Biochemist: How does a binder grip a surface that mixes greasy side chains with acidic ones? The site is on KhpA, a bacterial RNA-binding protein, and the binder is a nanobody.

The target sequence: MADQVEDIVSLVESVVVPLIDYPDEFEIVGNETDGTLLVEMRVNPEDAGKVIGRQGRVIKAIRTLARAAASRANMHVEVELLD

The starting nanobody: QVQLVESGGGLVQPGGSLRLSCAASGSISSDSLMGWYRQAPGKQRELVAHITIDGITKYADSVKGRFTISRDNAKNTVYLQMNSLKPEDTAVYYCNEGKALIRRGRIIVIIDGGSWGQGTQVTVSS

Predicted structure:
Amino acid sequence: MADQVEDIVSLVESVVVPLIDYPDEFEIVGNETDGTLLVEMRVNPEDAGKVIGRQGRVIKAIRTLARAAASRANMHVEVELLD
Amino acid sequence: QVQLVESGGGLVQPGGSLRLSCAASGSISSDSLMGWYRQAPGKQRELVAHITIDGITKYADSVKGRFTISRDNAKNTVYLQMNSLKPEDTAVYYCNEGKALIRRGRIIVIIDGGSWGQGTQVTVSS
Repeated sequence: MADQVEDIVSLVESVVVPLIDYPDEFEIVGNETDGTLLVEMRVNPEDAGKVIGRQGRVIKAIRTLARAAASRANMHVEVELLD
Repeated sequence: QVQLVESGGGLVQPGGSLRLSCAASGSISSDSLMGWYRQAPGKQRELVAHITIDGITKYADSVKGRFTISRDNAKNTVYLQMNSLKPEDTAVYYCNEGKALIRRGRIIVIIDGGSWGQGTQVTVSS
């Protein structure tokens, strides 16, 4: 459980960091409760559009990868970019 | 896994002080991240402060300069010294143990959202 949570949060971090110009301002927190993992991120405001992508396509892809990984662990995951 | 017991809350006048304690039972890992969180009625639980096993701290902006987190690893105990208390600090205070993972110079925070105890009430009122 704990290793799988760490792996999922690290996967999201590894995908997001190469997309942004200000990685030193990137923050990520995983919060696991009863098989549900909430991954919350913050980026420099200038990078938010890069993480979301046109029509939300980038953040949707990130969510798809995270959900696939979580499914292998029998977990539900939500990924949110915070203001 | 780890059982956490919060204590030290109470009723205090504005400008007063309280010291919260959180005793952890069980084994403490090298990536342990102990933290104090608080929840006021009708609000979401928010980080107050956390401290790694090596003593690295983070504070919410609203408490910086007034609150001090510390830990005694030999006793598996974390403390929150709260000075210059304001009515806005009124909340139930919870202790939590999670993990701090360092990857490529960044800190990934993992919170065990299922391990919240009963908390300890802090009320600041004249």

Structural biologist: The site pairs a helix, bearing the target's Val5, Glu6, Val9 and Glu13, with a strand running from Glu27 to Thr33. The nanobody's CDR3 loop lies along that strand, making backbone hydrogen bonds. Numbering is sequential along each chain, not by an antibody scheme. All structures and outcomes here are computed, and no affinity is measured.

Biochemist: What does the CDR3 substitution p.Asp112Tyr do?

Structural biologist: It ranks higher and becomes the baseline. Aspartate sits near the target's Glu32, like charge against like. Tyrosine removes that pairing and rests against the target's Ala2 and Val5; either effect could explain the gain.

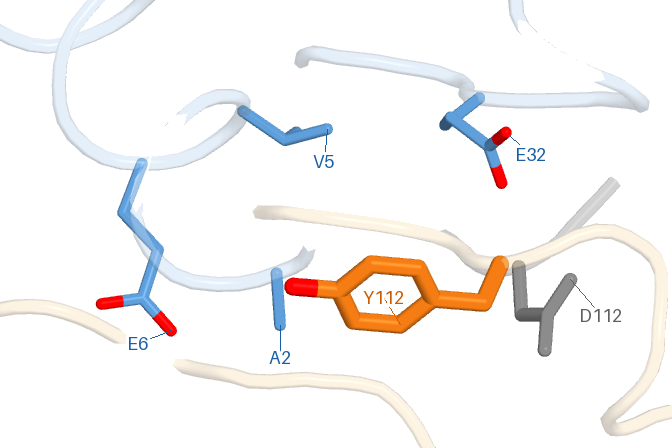
The p.Asp112Tyr substitution near target Ala2, Val5 and Glu32, with the old side chain gray, the new one orange and target residues blue. Dashes in these pictures mark polar contacts in a single prediction; the text counts only contacts that most of the models share.

Biochemist: And p.Arg106Tyr, p.Ile108Pro, p.Val109Leu and p.Ile111Thr together?

Structural biologist: They rank far lower, with no reliable pose, so the baseline stays. Arg106 normally forms a salt bridge with target Glu13, Ile108 lies between helix and strand, and Val109 and Ile111 pair with the strand. Losing charge and hydrophobic bulk together could be costly, but no single culprit is isolated.

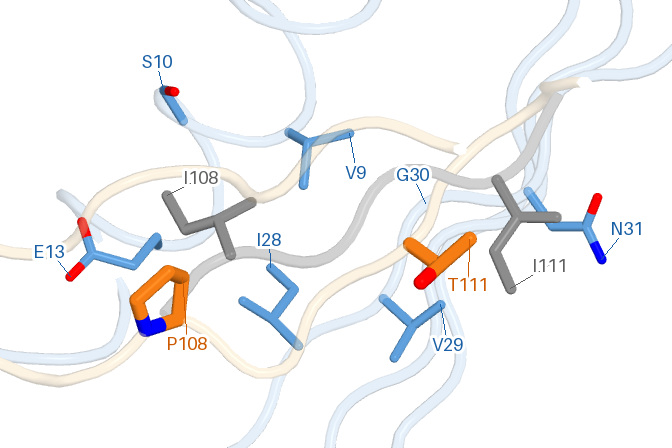
Here p.Ile111Thr and p.Ile108Pro are overlaid on the baseline pose, near target Val9, Ile28 and Val29.

Biochemist: What about p.Ile111Val alone?

Structural biologist: It ranks about level and is not kept. Valine loses the contact with target Val29, and Tyr112 leaves target Ala2, but the backbone bonds to target Gly30 and Glu32 survive. Those bonds may matter more than the missing methyl group.

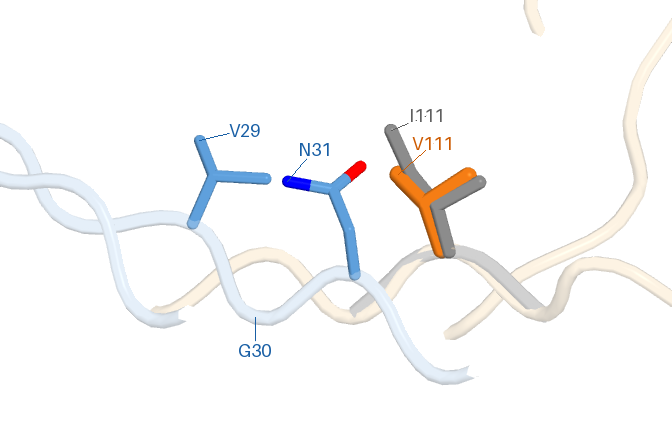
The p.Ile111Val substitution beside target Val29, Gly30 and Asn31.

Biochemist: Next, p.Lys58His in CDR2, with p.Leu101Phe and p.Arg106Lys in CDR3?

Structural biologist: Predicted affinity decreases, and the set is dropped. Position 58 loses its salt bridge to target Glu27, while Phe101 touches target Glu6 as leucine does. Lys106 trades target Glu13 for Asp24, leaving the binder's Arg104 to pair with Glu13. The new salt bridges apparently do not compensate.

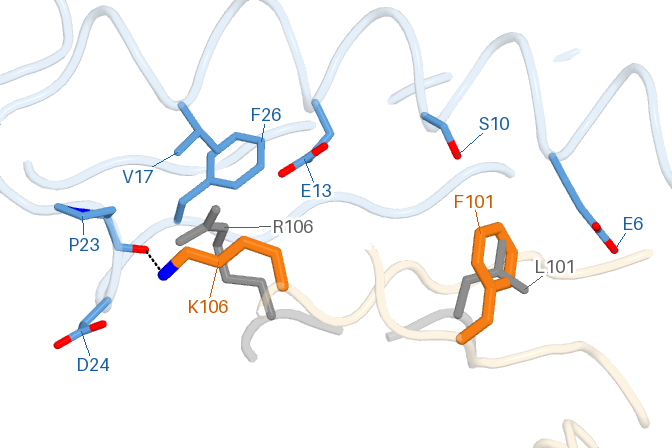
Shown are p.Arg106Lys and p.Leu101Phe with target Glu6, Glu13, Pro23 and Asp24.

Biochemist: How about p.Leu101Phe, p.Arg106Gly, p.Ile110Leu and p.Tyr112Arg?

Structural biologist: The modelled interface deteriorates sharply, leaving no trustworthy placement, and none is kept. Glycine cannot supply Arg106's salt bridge, and the changes at 110 and 112 both alter side chains touching target Val5. The blame cannot be divided.

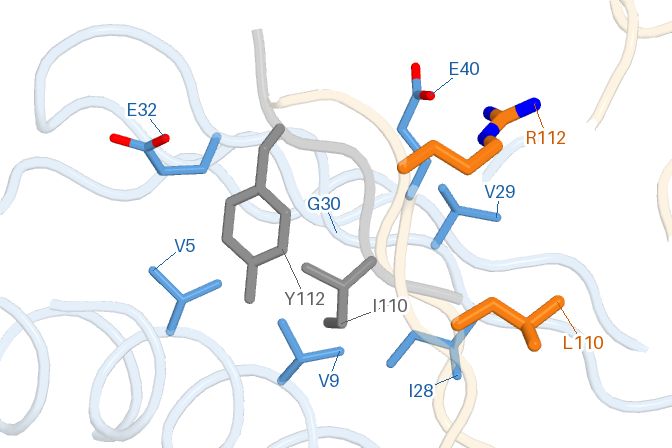
An overlay of p.Tyr112Arg and p.Ile110Leu on the baseline pose, near target Val5, Val9 and Glu32.

Biochemist: What follows from p.Asp31Gln in CDR1, with p.Ile107Leu and p.Val109Asn?

Structural biologist: That variant is predicted to bind worse and is set aside. Gln31 removes a like charge near target Glu6, Leu107 loses a faint contact with target Ile28, and Asn109 retains the strand pairing. Tyr112 gains a hydrogen bond, but Arg106 leaves target Pro23 and Ile108 leaves target Ser10. These shifts offer no clear explanation.

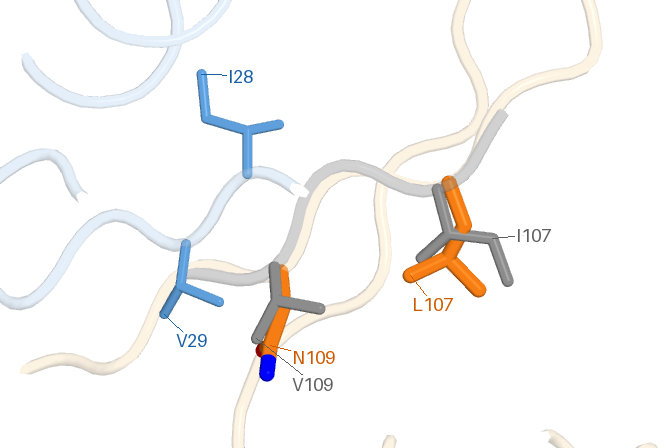
The substitutions p.Val109Asn and p.Ile107Leu beside target Ile28 and Val29.

Biochemist: And p.Ile110Asn by itself?

Structural biologist: Predicted affinity decreases steeply, with no dependable pose, so isoleucine stays. It sits against the target's Val5 and Val9. Those hydrocarbon side chains offer an amide no hydrogen-bond partner, which probably makes asparagine expensive to bury.

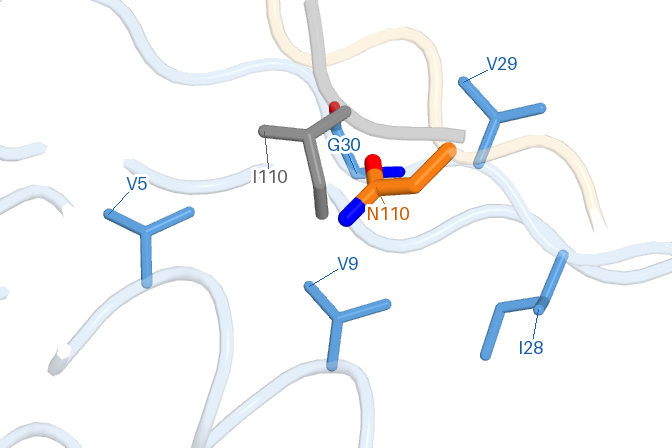
The p.Ile110Asn substitution overlaid on the baseline pose, near target Val5 and Val9.

Biochemist: What happens with p.Ile102Arg, p.Arg103His and p.Val109Pro?

Structural biologist: The modelled interface improves, and all three enter the baseline. Position 102 has no lasting target contact either way. Arg103 only grazes the helix, whereas His103 settles against target Ser10 and hydrogen-bonds to Glu13. Pro109, lacking a backbone NH, gives up the bond to target Ile28 but retains those contacts made with Gly30 and Val29; its ring may stiffen the loop. Leu101 now reaches target Val9, and Arg106 exchanges some packing for backbone bonds at target Pro23 and Phe26. This round cannot apportion the credit.

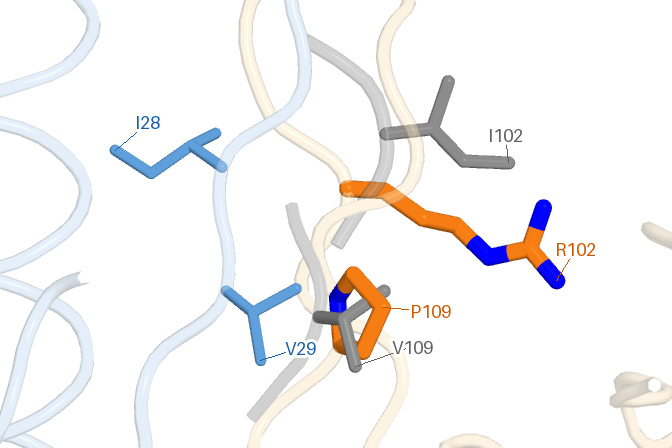
Shown are p.Val109Pro and p.Ile102Arg with target Ile28 and Val29.

Biochemist: Then p.Leu101Pro, p.Arg106Asn, p.Pro109Tyr and p.Ile110Leu?

Structural biologist: They are predicted to impair binding severely, no convincing pose emerges, and the baseline holds. Asparagine is probably too short to bridge target Glu13, Pro23 and Phe26 as arginine does. However, side chains touching target Val9 and Val29 change too.

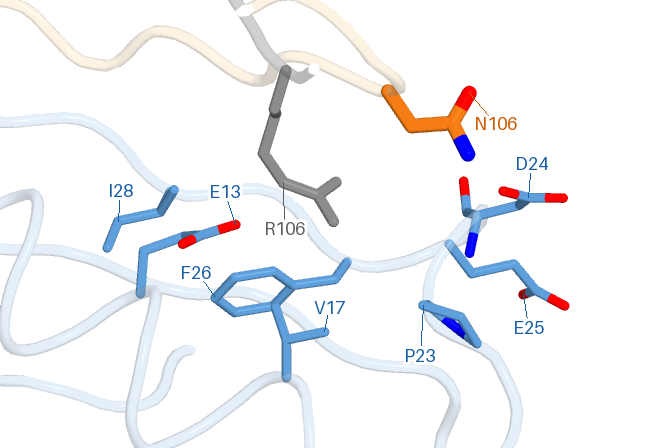
The p.Arg106Asn substitution overlaid on the baseline pose, near target Glu13, Pro23 and Phe26.

Biochemist: What does p.Arg104Pro do?

Structural biologist: It ranks far lower, cannot be placed reliably, and is discarded. Arg104 only brushes the target's Glu13 and Ser14, so lost contacts explain little. Proline may force a backbone shape that misplaces the neighbouring His103 and Arg106.

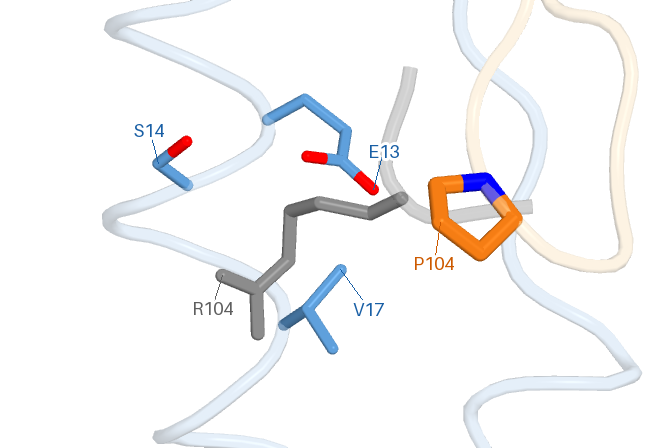
An overlay of p.Arg104Pro on the baseline pose, near target Glu13, Ser14 and Val17.

Biochemist: And p.Gly113Glu?

Structural biologist: Predicted affinity is essentially unchanged, so glycine stays. The backbone bond to target Glu32 persists. Glutamate adds a contact with target Thr33 while Ile111 loses one with target Asn31, perhaps an even trade.

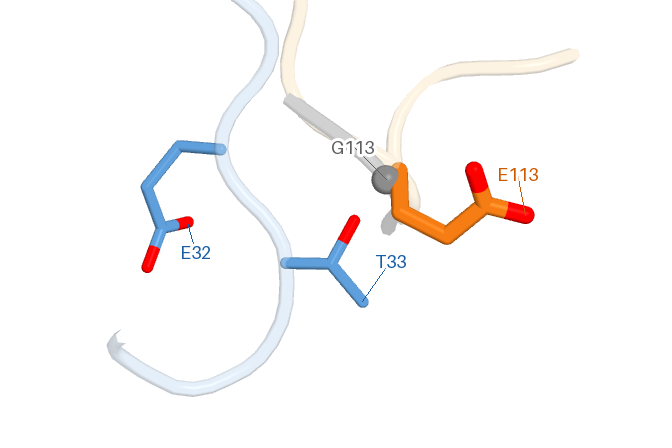
The p.Gly113Glu substitution beside target Glu32 and Thr33.

Biochemist: How do p.Ile108Leu, p.Pro109Thr and p.Ile111Val fare?

Structural biologist: They rank lower and are not adopted. Leu108 keeps isoleucine's partners and adds target Ser10, Thr109 restores the backbone bond to target Ile28, and Val111 loses its side-chain contacts. Elsewhere, Leu101 leaves target Val9, His103 leaves Ser10, and Arg106 loses its bond to Phe26. The loop may be seated less well overall.

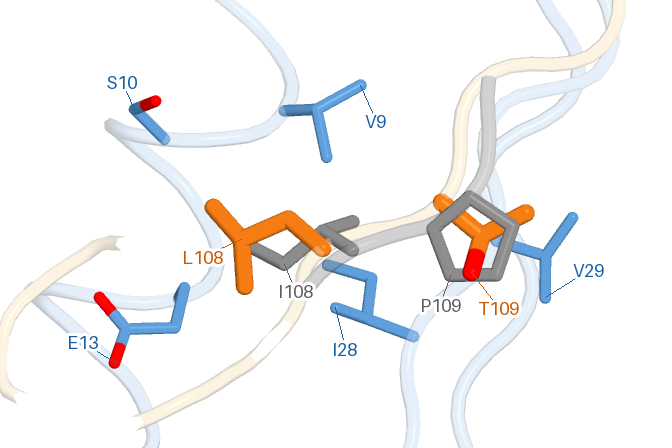
The substitutions p.Ile108Leu and p.Pro109Thr near target Val9, Glu13, Ile28 and Val29.

Biochemist: What about p.Gly113Arg?

Structural biologist: It is predicted to bind worse, so the baseline stands. Arginine keeps the backbone bond to target Glu32, touches Thr33 and adds a salt bridge to Asp34. The contacts do not explain the decline, a reminder that a new charge pair guarantees nothing.

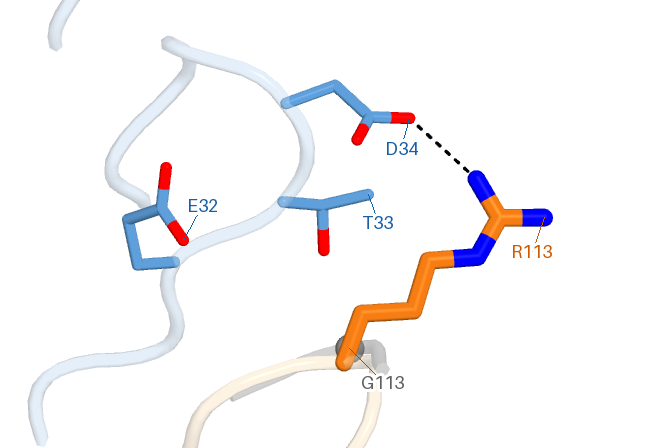
The p.Gly113Arg substitution beside target Glu32, Thr33 and Asp34.

Biochemist: And p.Arg104Asn, p.Ile111Leu, p.Tyr112His and p.Gly113Glu?

Structural biologist: Together they are predicted to improve binding, and they form the new baseline. Asn104 turns a glancing contact into a hydrogen bond with target Glu13. Leu111 loses target Asn31 but keeps Val29 and the strand pairing. His112 lies against target Glu32, where Tyr112 also sits by this stage, and Glu113 hydrogen-bonds to target Thr33. Since Glu113 alone is neutral, the gain presumably needs at least one of its companions.

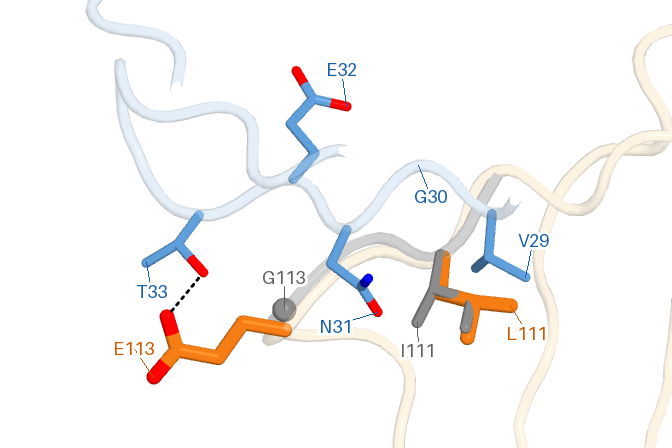
Shown are p.Ile111Leu and p.Gly113Glu along target Val29 to Thr33.

Biochemist: What comes of p.Leu101Lys?

Structural biologist: Predicted affinity decreases greatly, and leucine is retained. Lysine still touches target Glu6, without forming a salt bridge, and loses Val9. Despite the nearby acid, this spot seems to suit a compact hydrophobic side chain.

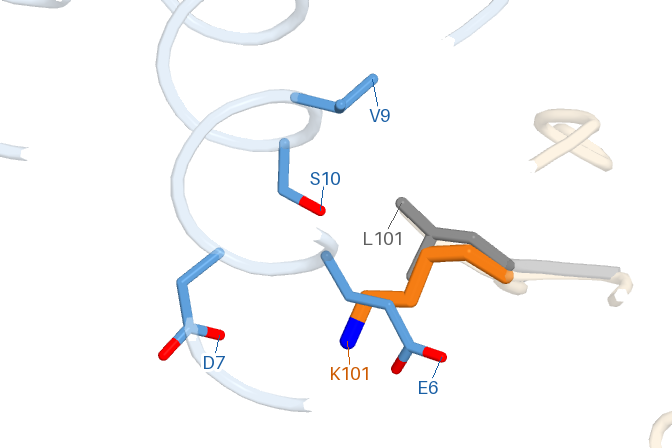
The p.Leu101Lys substitution near target Glu6, Val9 and Ser10.

Biochemist: And p.Leu101Val, p.His103Asn, p.Asn104Arg and p.Arg106His?

Structural biologist: The variant ranks far lower, has no credible pose, and is dropped. It replaces every binder residue that hydrogen-bonds or pairs charges with target Glu13, and shortens the side chain reaching Val9. Disrupting that network is a plausible cause.

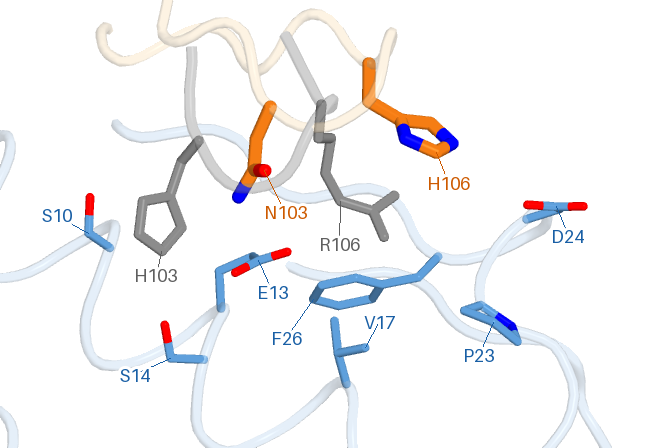
An overlay of p.Arg106His and p.His103Asn on the baseline pose, near target Ser10, Glu13 and Phe26.

Biochemist: What does p.Pro109Ile do?

Structural biologist: The modelled interface deteriorates markedly, so proline stays. Isoleucine regains the backbone bond to target Ile28, and other contacts appear, including a salt bridge from Lys99 to target Glu6. Yet Leu101 leaves target Val9 and Arg106 leaves target Phe26, echoing the Thr109 variant. I infer that proline positions the loop, which outweighs the hydrogen bond it forgoes.

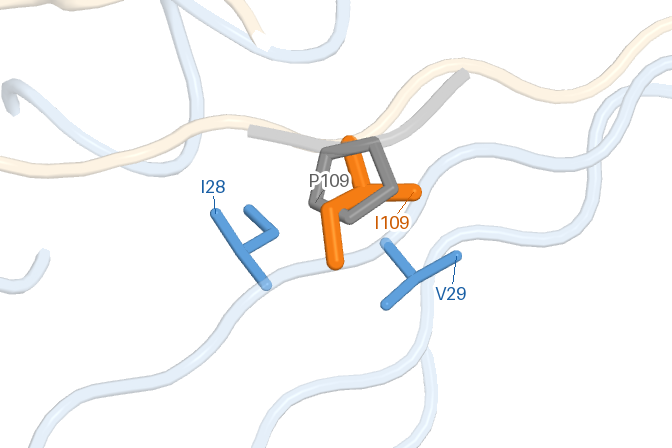
The p.Pro109Ile substitution beside target Ile28 and Val29.

Biochemist: How about p.Leu101His, p.Ile108Tyr, p.His112Asn and p.Glu113Ser?

Structural biologist: They are predicted to bind much worse, and none is carried forward. His101 and Tyr108 hydrogen-bond to target Glu13, but Asn104 loses that bond and position 108 leaves target Val9. Asn112 turns from target Glu32 to Asn31, and Ser113 loses the bonds to Glu32 and Thr33. The new polar contacts seem to displace existing ones.

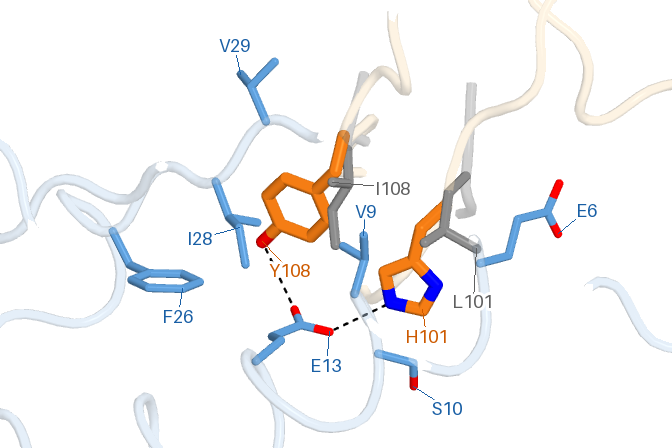
The substitutions p.Ile108Tyr and p.Leu101His near target Val9, Glu13 and Ile28.

Biochemist: Which design ranks highest overall?

Structural biologist: The current baseline, which ranks far above the start and has a confidently predicted interface. It carries Arg102, His103, Asn104, Pro109, Leu111, His112 and Glu113.

Its sequence: QVQLVESGGGLVQPGGSLRLSCAASGSISSDSLMGWYRQAPGKQRELVAHITIDGITKYADSVKGRFTISRDNAKNTVYLQMNSLKPEDTAVYYCNEGKALRHNGRIIPILHEGSWGQGTQVTVSS

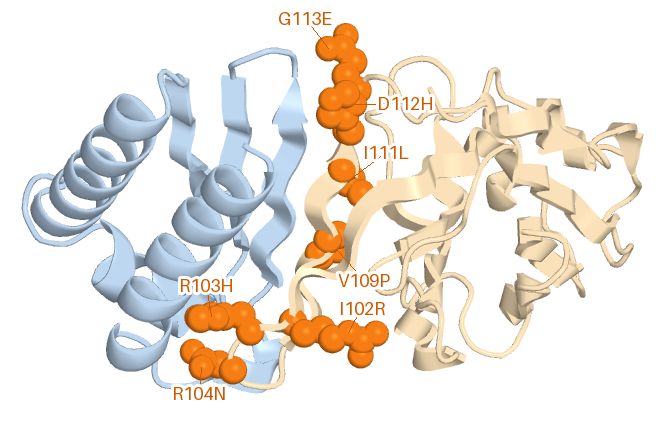
The whole final complex, with the target pale blue, the binder pale orange and side chains that differ from the start as orange spheres.

Biochemist: So what does this target want?

Structural biologist: The predictions favor a CDR3 that pairs its backbone with target Gly30 and Glu32 through positions 109, 111 and 113, with proline at 109. They favor aliphatic side chains at 101, 108 and 110 around target Val9. Target Glu13 is met by His103, Asn104 and Arg106, and Lys58 pairs with target Glu27. Every variant replacing Arg106 ranks lower, though none changes it alone. Position 111 tolerates several aliphatic residues, and 112 does better with an aromatic ring than with aspartate. The predictions argue against asparagine at 110, lysine at 101, proline at 104, isoleucine at 109 and arginine at 113, and against adding polar contacts at the expense of the loop's fit.